# Substitutions in an antibody Fv directed at a DUF3572 protein

An arginine on a helix of the DUF3572 domain-containing protein from Rhizobium cremeum stands out at this site: in the starting antibody Fv, two aspartates, a leucine and a tryptophan of VL all meet it.

Target sequence: MKNSNIGVPAEETAVSVLTWLAGEPDMFGRFLALSGTRPDQLRQSIKDPAFLAGMLDFLMAHEPTLLAFCEATGTAPEDVVRASQHYTGPTLGSGEY

Starting design: VH: EVQLVQSGAEVKKPGESLKISCKGSGYSSTIRPIGWVRQMPGKGLEWMGIIDLNNSQIRYSPSFQGQVTISADKSISTAYLQWSSLKASDTAMYYCARLEELLFAFDFWGQGTLVTVSS VL: DIVMTQSPDSLAVSLGERATINCKSSQSVLHSNLQLDLLAWYQQKPGQPPKLLIYWADDRASGVPDRFSGSGSGTDFTLTISSLQAEDVAVYYCQQGLGYPPTFGQGTKVEIK

A model of the two together, with the target as the first chain:
Amino acid sequence: MKNSNIGVPAEETAVSVLTWLAGEPDMFGRFLALSGTRPDQLRQSIKDPAFLAGMLDFLMAHEPTLLAFCEATGTAPEDVVRASQHYTGPTLGSGEY
Amino acid sequence: EVQLVQSGAEVKKPGESLKISCKGSGYSSTIRPIGWVRQMPGKGLEWMGIIDLNNSQIRYSPSFQGQVTISADKSISTAYLQWSSLKASDTAMYYCARLEELLFAFDFWGQGTLVTVSS
Amino acid sequence: DIVMTQSPDSLAVSLGERATINCKSSQSVLHSNLQLDLLAWYQQKPGQPPKLLIYWADDRASGVPDRFSGSGSGTDFTLTISSLQAEDVAVYYCQQGLGYPPTFGQGTKVEIK
């Protein structure tokens, strides 16, 4: 099958990243520190699109980490990019994210 | 709409093989792990194992390791549960269920496949 | 294996009254990184597959009436049906999702008194 343009919904990709990252003690801690998220805020934060956007940016900022995630989960890197674009929201006429 | 449809009831004799199926529809069911749960007559729920359709990784409950084979055909969004040689003690209802990974819980369940093994 | 123990095994409650089901795990089901108790509740009506009611100990799944509530943390959890309805006659199961393998309680049958 050569055409899979529809792809995985961004929300499902974001959940996959979150559950993978939460299994990485040191890396998850670094992400929380960078995002300013305290552990007691997580229940609310994991439902927040802004938190998920920051998580995807964190993953994409370091190519070896992104590749490790993709290998571990069977996720295509373009699905992660598409999820990141979804959470930054479309801005009409803008090339910025 | 997410839907899991299982193959029909089976009546088998000890020693026969069997492969039952669980077909998912709806986008989410094709990329989420599918688990198998046994319910013996009048008894509770027992997790048997799970397959991740994205990477084809399979994990078995220790109680079911070597007793059944879990597999999938991703191209038709179908998971399978298979026995090479059925025993009378395999008589049970078998459910497939989708794991919602963030919830760590099974949010959609198939209708069940009743397997009866008797001489 | 994390052992999940429910009490009582069966419960008879008058229509409109409160039903309370307890679930105890042999060890904590708190996911330390996510800070979530990975405890779910299921309803299984006669002749039907299980249906998810509650996840993360106290969040209701979509479409679940608000008379169903979950509470507890760590090892001790409770499902409460605040005003029992006829359609709530079922067996209820708790399930932990932290440990491998995931495990279910033995079930609690709820009946009309």

All structures and binding outcomes described here are computed, and none is measured. Numbering is sequential along each chain. Binder residues carry a VH or VL label, and unlabelled residues belong to the target.

At the start, VL D58 and VL D59 form salt bridges with that arginine, R43, and VL D59 also pairs with K47. The first VL loop gathers around A22, VH L102 rests against V15, L18 and I46, and VH R32 pairs with E12. Each design is made from the best one so far, the incumbent, and compared with it.

(1) With N to L at position 55 and L to I at position 102 in VH, and D to I at position 59 in VL, the binder is predicted to bind worse. The substitutions remove the amide bonded to the A72 backbone, reshape the side chain facing V15, L18 and I46, and delete a charge paired with R43 and K47. No reliable pose emerges to show which matters. The starting design stays.

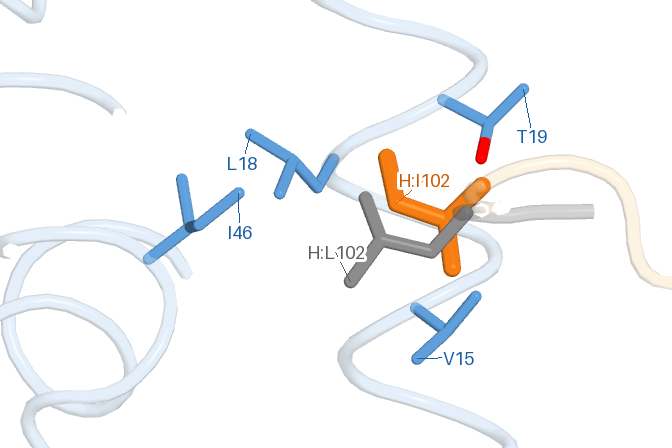
L to I at VH position 102 is shown with target V15, L18, T19 and I46, with the old side chain gray, the new one orange and target residues blue. Each close-up shows one of several predicted models, with close polar atoms joined by dashes; the text goes by what most predictions agree on, which may be fewer bonds.

(2) The model suggests that P to F at position 33 and E to A at position 100 in VH, with S to E at position 32 in VL, leave affinity far higher. VH E100 only grazes V15, and none of the replacements holds a steady contact. Their neighbours change, however: VH R32 trades E12 for hydrogen bonds to S16 and the T73 backbone, and VH E101 settles against V15. The benefit may therefore come through loop shape, although VL D59 loses K47. This design becomes the incumbent.

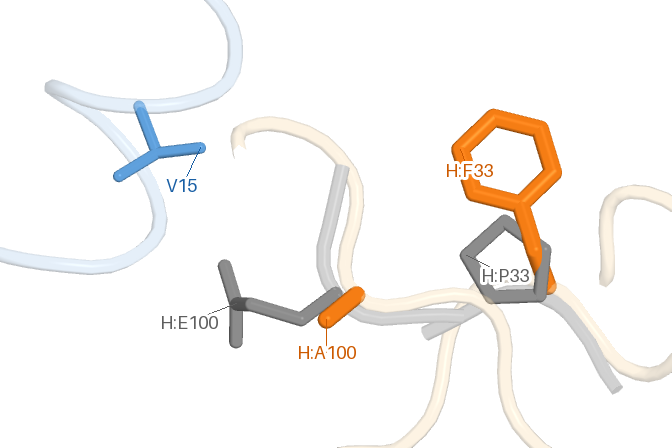
E to A at VH position 100 and P to F at VH position 33 are shown with target V15.

(3) The predicted affinity conferred by S to G at position 28 and S to T at position 29 in VH, with D to E at position 59 in VL, exceeds the incumbent's. Both VH positions remain marginal, near P9 and E12. VL E59 keeps the R43 salt bridge, while VL W56 loses its backbone hydrogen bond to R43. These contacts do not explain the gain. All three substitutions carry forward.

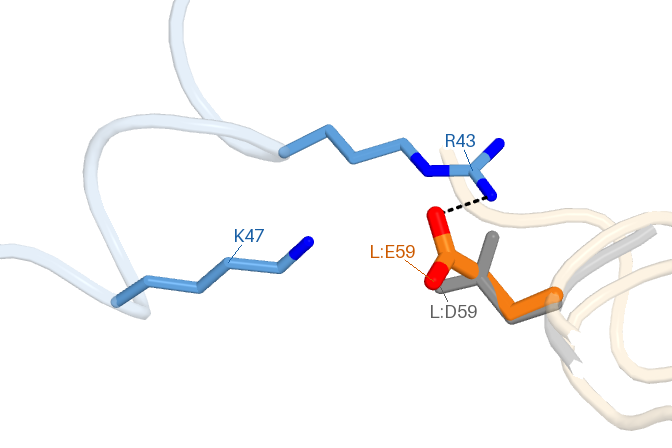
D to E at VL position 59 is shown with target R43 and K47.

(4) If VH takes S to G at position 56 and Q to N at position 57, and VL takes G to E at position 99, predicted binding stays about level. Only a faint contact between VH Q57 and A72 disappears, and the other positions engage the target neither before nor after. The incumbent stands.

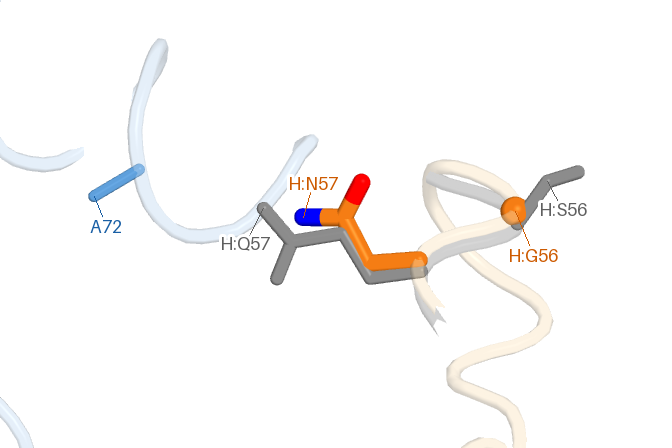
Q to N at VH position 57 and S to G at VH position 56 are shown with target A72.

(5) For D to K at position 52 in VH, with H to Q at position 31 and N to Q at position 33 in VL, the prediction is much looser binding. VH K52 gains a hydrogen bond to the T73 backbone, but VH R32 loses its own and VH N55 releases A72, suggesting that the lysine displaces established partners. VL Q31 scarcely reaches A22, and VL Q33 leaves it to lie against P25 and F28. The incumbent is kept.

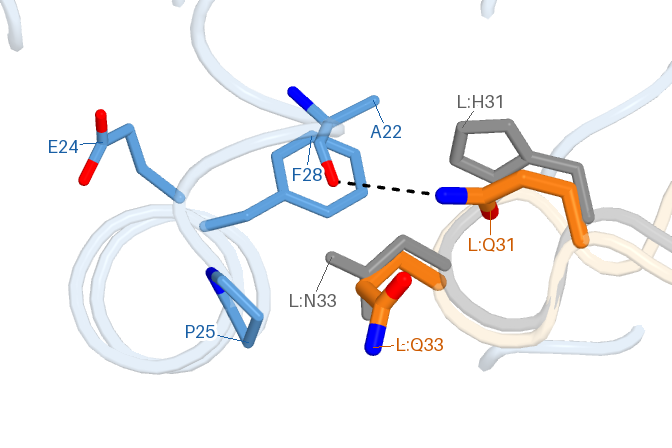
N to Q at VL position 33 and H to Q at VL position 31 are shown with target A22, E24, P25 and F28.

(6) The design with R to Y at position 32 and Q to R at position 57 in VH, and N to L at position 33 in VL, gives a large predicted affinity loss. It removes the arginine linking S16 and T73, and the leucine side chain cannot replace the hydrogen bond from VL N33 to A22. Either could contribute, but the complex is too uncertain to show new contacts. Nothing carries forward.

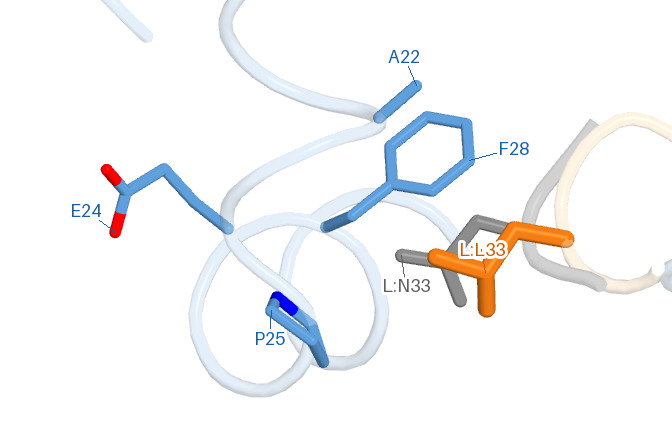
N to L at VL position 33 is shown with target A22, E24, P25 and F28.

(7) With T to Y at position 29 in VH, and L to W at position 36 and D to Y at position 58 in VL, the binder is expected to bind worse. VH Y29 stays peripheral, and VL W36 reaches beyond R43 to L42 and I46. VL Y58 replaces the R43 salt bridge with a hydrogen bond and packing. Meanwhile VH E101 loses contacts with V15 and T19, and VL L34 leaves L18, so the added bulk may disturb the wider fit. The incumbent remains.

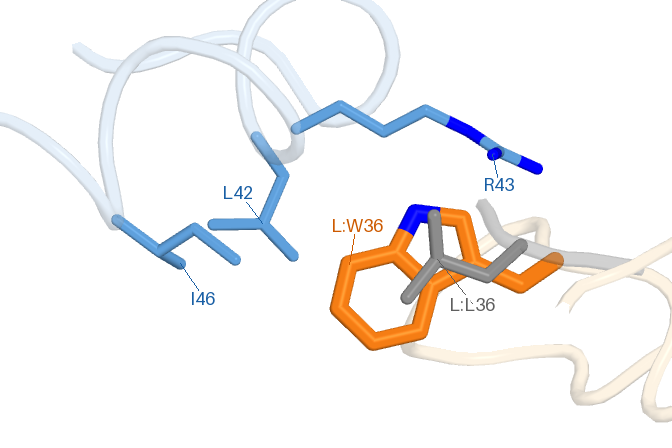
L to W at VL position 36 is shown with target L42, R43 and I46.

(8) The model suggests that D to S at position 52 in VH, with L to Y at position 36 and D to N at position 58 in VL, leaves affinity far lower. The original VH D52 only brushes T73, whereas both original VL residues engage R43. Losing a charge and adding a ring beside that arginine may be costly, though no dependable pose confirms it. The design is set aside.

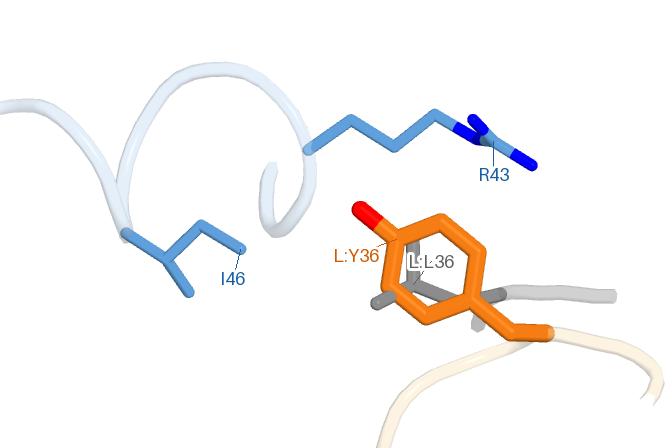
L to Y at VL position 36 is shown with target R43 and I46.

(9) The computed affinity conferred by N to R at position 55 and F to M at position 104 in VH, with E to G at position 59 in VL, trails the incumbent's by a wide margin. VH R55 preserves the A72 hydrogen bond, but VH M104 lacks the ring's contact with T19, and VL G59 cannot form a salt bridge with R43. The pose shifts, and VH T30 loses its hydrogen bonding to E12. The incumbent holds.

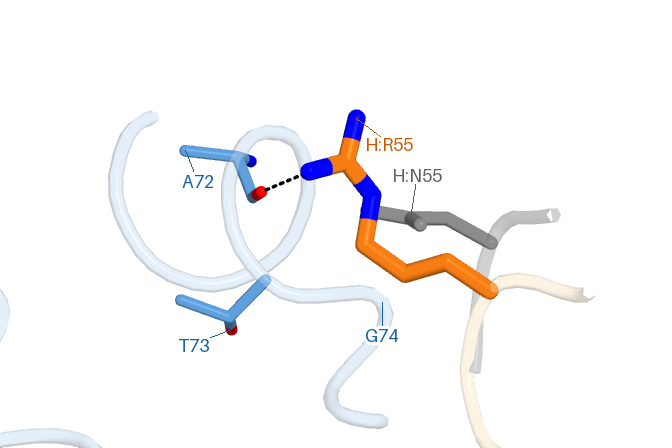
N to R at VH position 55 is shown with target A72, T73 and G74.

(10) If VH takes R to K at position 32 and F to L at position 104, and VL takes L to G at position 36, predicted binding falls sharply. Lysine keeps the charge but lacks the branched guanidinium that spans S16 and T73. The ring on T19 and the leucine against R43 also go. The model cannot place this binder reliably, so these explanations are tentative. No substitution is retained.

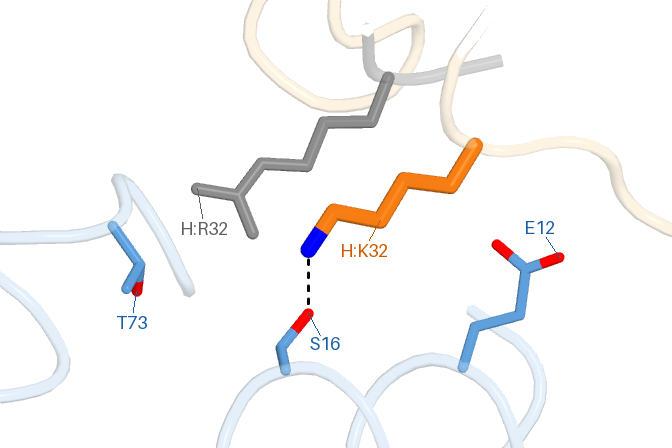
R to K at VH position 32 is shown with target E12, S16 and T73.

(11) For H to D at position 31, D to Q at position 58 and E to D at position 59, all in VL, modelled binding is much looser. VL D31 loses A22, and VL Q58 touches R43 without a salt bridge. Hydrogen bonds from VH to E12, T19 and A72 also disappear. VL D59 pairs with both R43 and K47, which apparently does not compensate. The incumbent is unchanged.

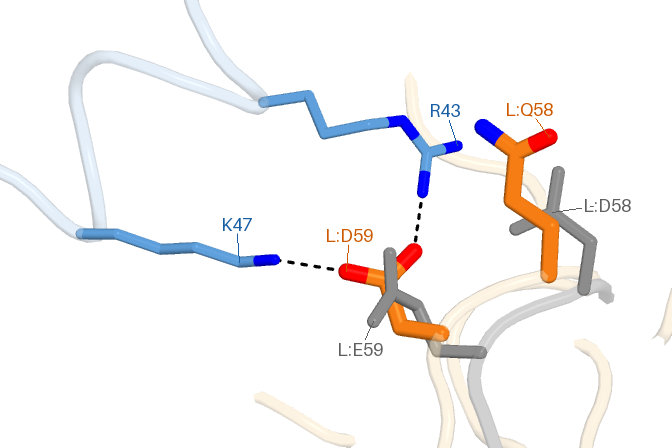
E to D at VL position 59 and D to Q at VL position 58 are shown with target R43 and K47.

(12) The design with L to K at position 103 in VH, and N to T at position 33 and P to Y at position 102 in VL, gives roughly equal predicted affinity. VL T33 still lies against A22 and F28 without the backbone hydrogen bond, suggesting that this bond is dispensable here. The other two positions make no steady contact, and some VH contacts with V15 and T19 lapse at no evident net cost. The incumbent stays.

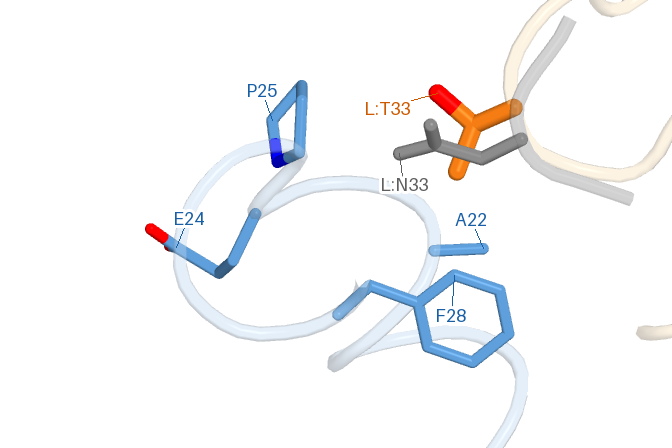
N to T at VL position 33 is shown with target A22, E24, P25 and F28.

(13) With G to E at position 28, R to P at position 32 and D to Y at position 52, all in VH, the binder is predicted to bind far worse. VH E28 makes no steady contact, and VH P32 gives up S16 and T73, merely skimming E12. VH Y52 leans on T73, but VH N54 and VH N55 lose their bonds to the T73 and A72 backbone. Loss of this polar network probably contributes. The design is dropped.

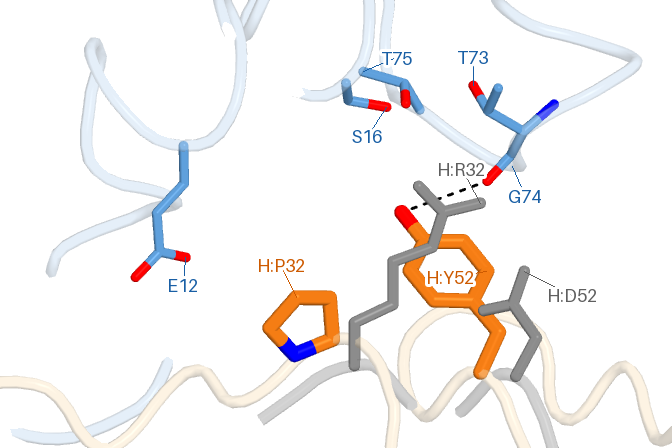
R to P at VH position 32 and D to Y at VH position 52 are shown with target E12, S16, T73, G74 and T75.

(14) The model suggests that L to Y at position 103 and F to Y at position 104 in VH, with P to Y at position 102 in VL, leave affinity higher. VH Y104 keeps a ring against T19, the other tyrosines make no steady contact, and VH L102 loses L18. The contacts offer no clear reason for the gain. This design becomes the incumbent.

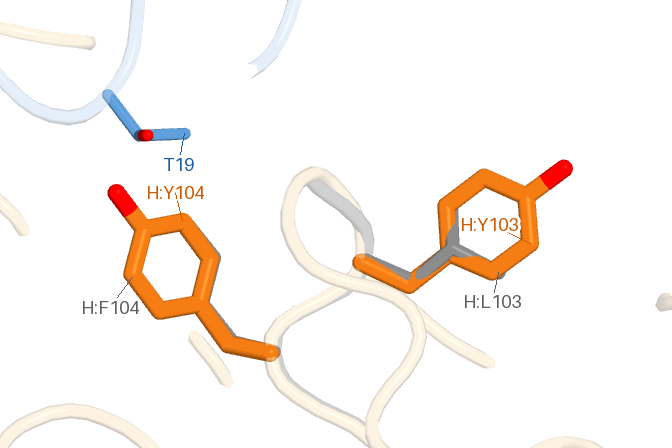
F to Y at VH position 104 and L to Y at VH position 103 are shown with target T19.

(15) The predicted affinity conferred by S to G at position 56, Q to N at position 57 and L to F at position 99, all in VH, about equals the incumbent's. None of the new residues steadily touches the target. The faint contact of VH Q57 with A72 goes, as does packing of VH E101 against T19 and VL Q35 against P39, with little apparent effect. The incumbent is retained.

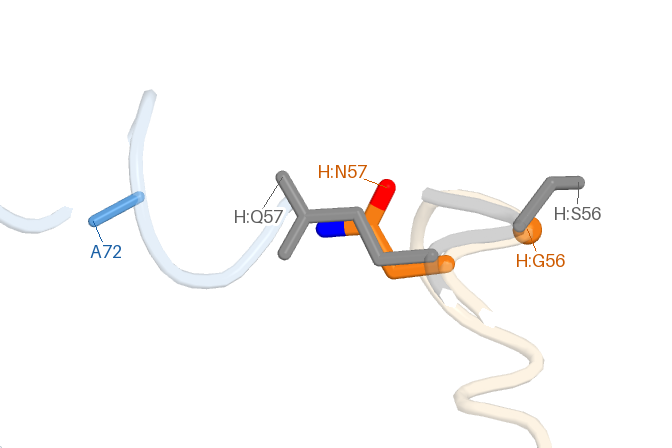
Q to N at VH position 57 and S to G at VH position 56 are shown with target A72.

Design 14, which also carries the substitutions of designs 2 and 3, is the best overall. It is predicted to bind far better than the start, and its interface is modelled with confidence.

Final design: VH: EVQLVQSGAEVKKPGESLKISCKGSGYGTTIRFIGWVRQMPGKGLEWMGIIDLNNSQIRYSPSFQGQVTISADKSISTAYLQWSSLKASDTAMYYCARLAELYYAFDFWGQGTLVTVSS VL: DIVMTQSPDSLAVSLGERATINCKSSQSVLHENLQLDLLAWYQQKPGQPPKLLIYWADERASGVPDRFSGSGSGTDFTLTISSLQAEDVAVYYCQQGLGYPYTFGQGTKVEIK

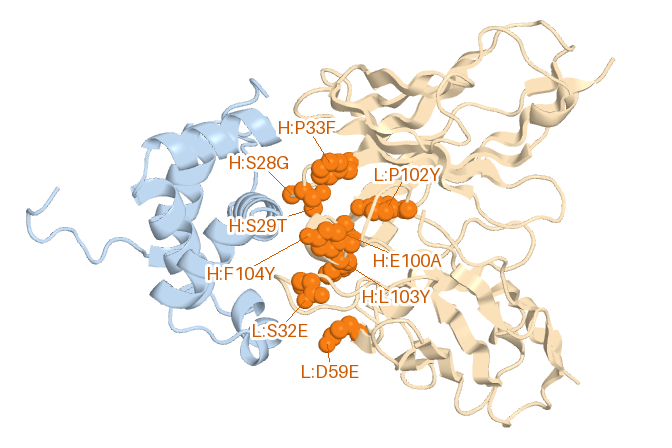
The final complex is shown with the target pale blue, the binder pale orange and side chains that differ from the start as orange spheres.

Because substitutions always come in groups, preferences at single positions are inferences. In VL, the predictions favor acidic side chains at positions 58 and 59 and leucine at 36 around target R43, with VL W56 against I46. Around A22 they favor VL H31, VL L34 and a compact residue at VL position 33, where asparagine or threonine appears acceptable.

In VH, they favor a polar network: VH T30 to E12, VH R32 to S16 and T73, VH N54 and VH N55 to the T73 and A72 backbone, and VH E101 to S16 and T19. VH L102 covers V15, and an aromatic ring at VH position 104 covers T19. Residues without direct contact also appear to matter, as design 2 indicates. The predictions disfavor designs that replace VH R32 or VH D52, neutralize either acid facing R43, put a ring or glycine at VL position 36, or remove the ring at VH position 104.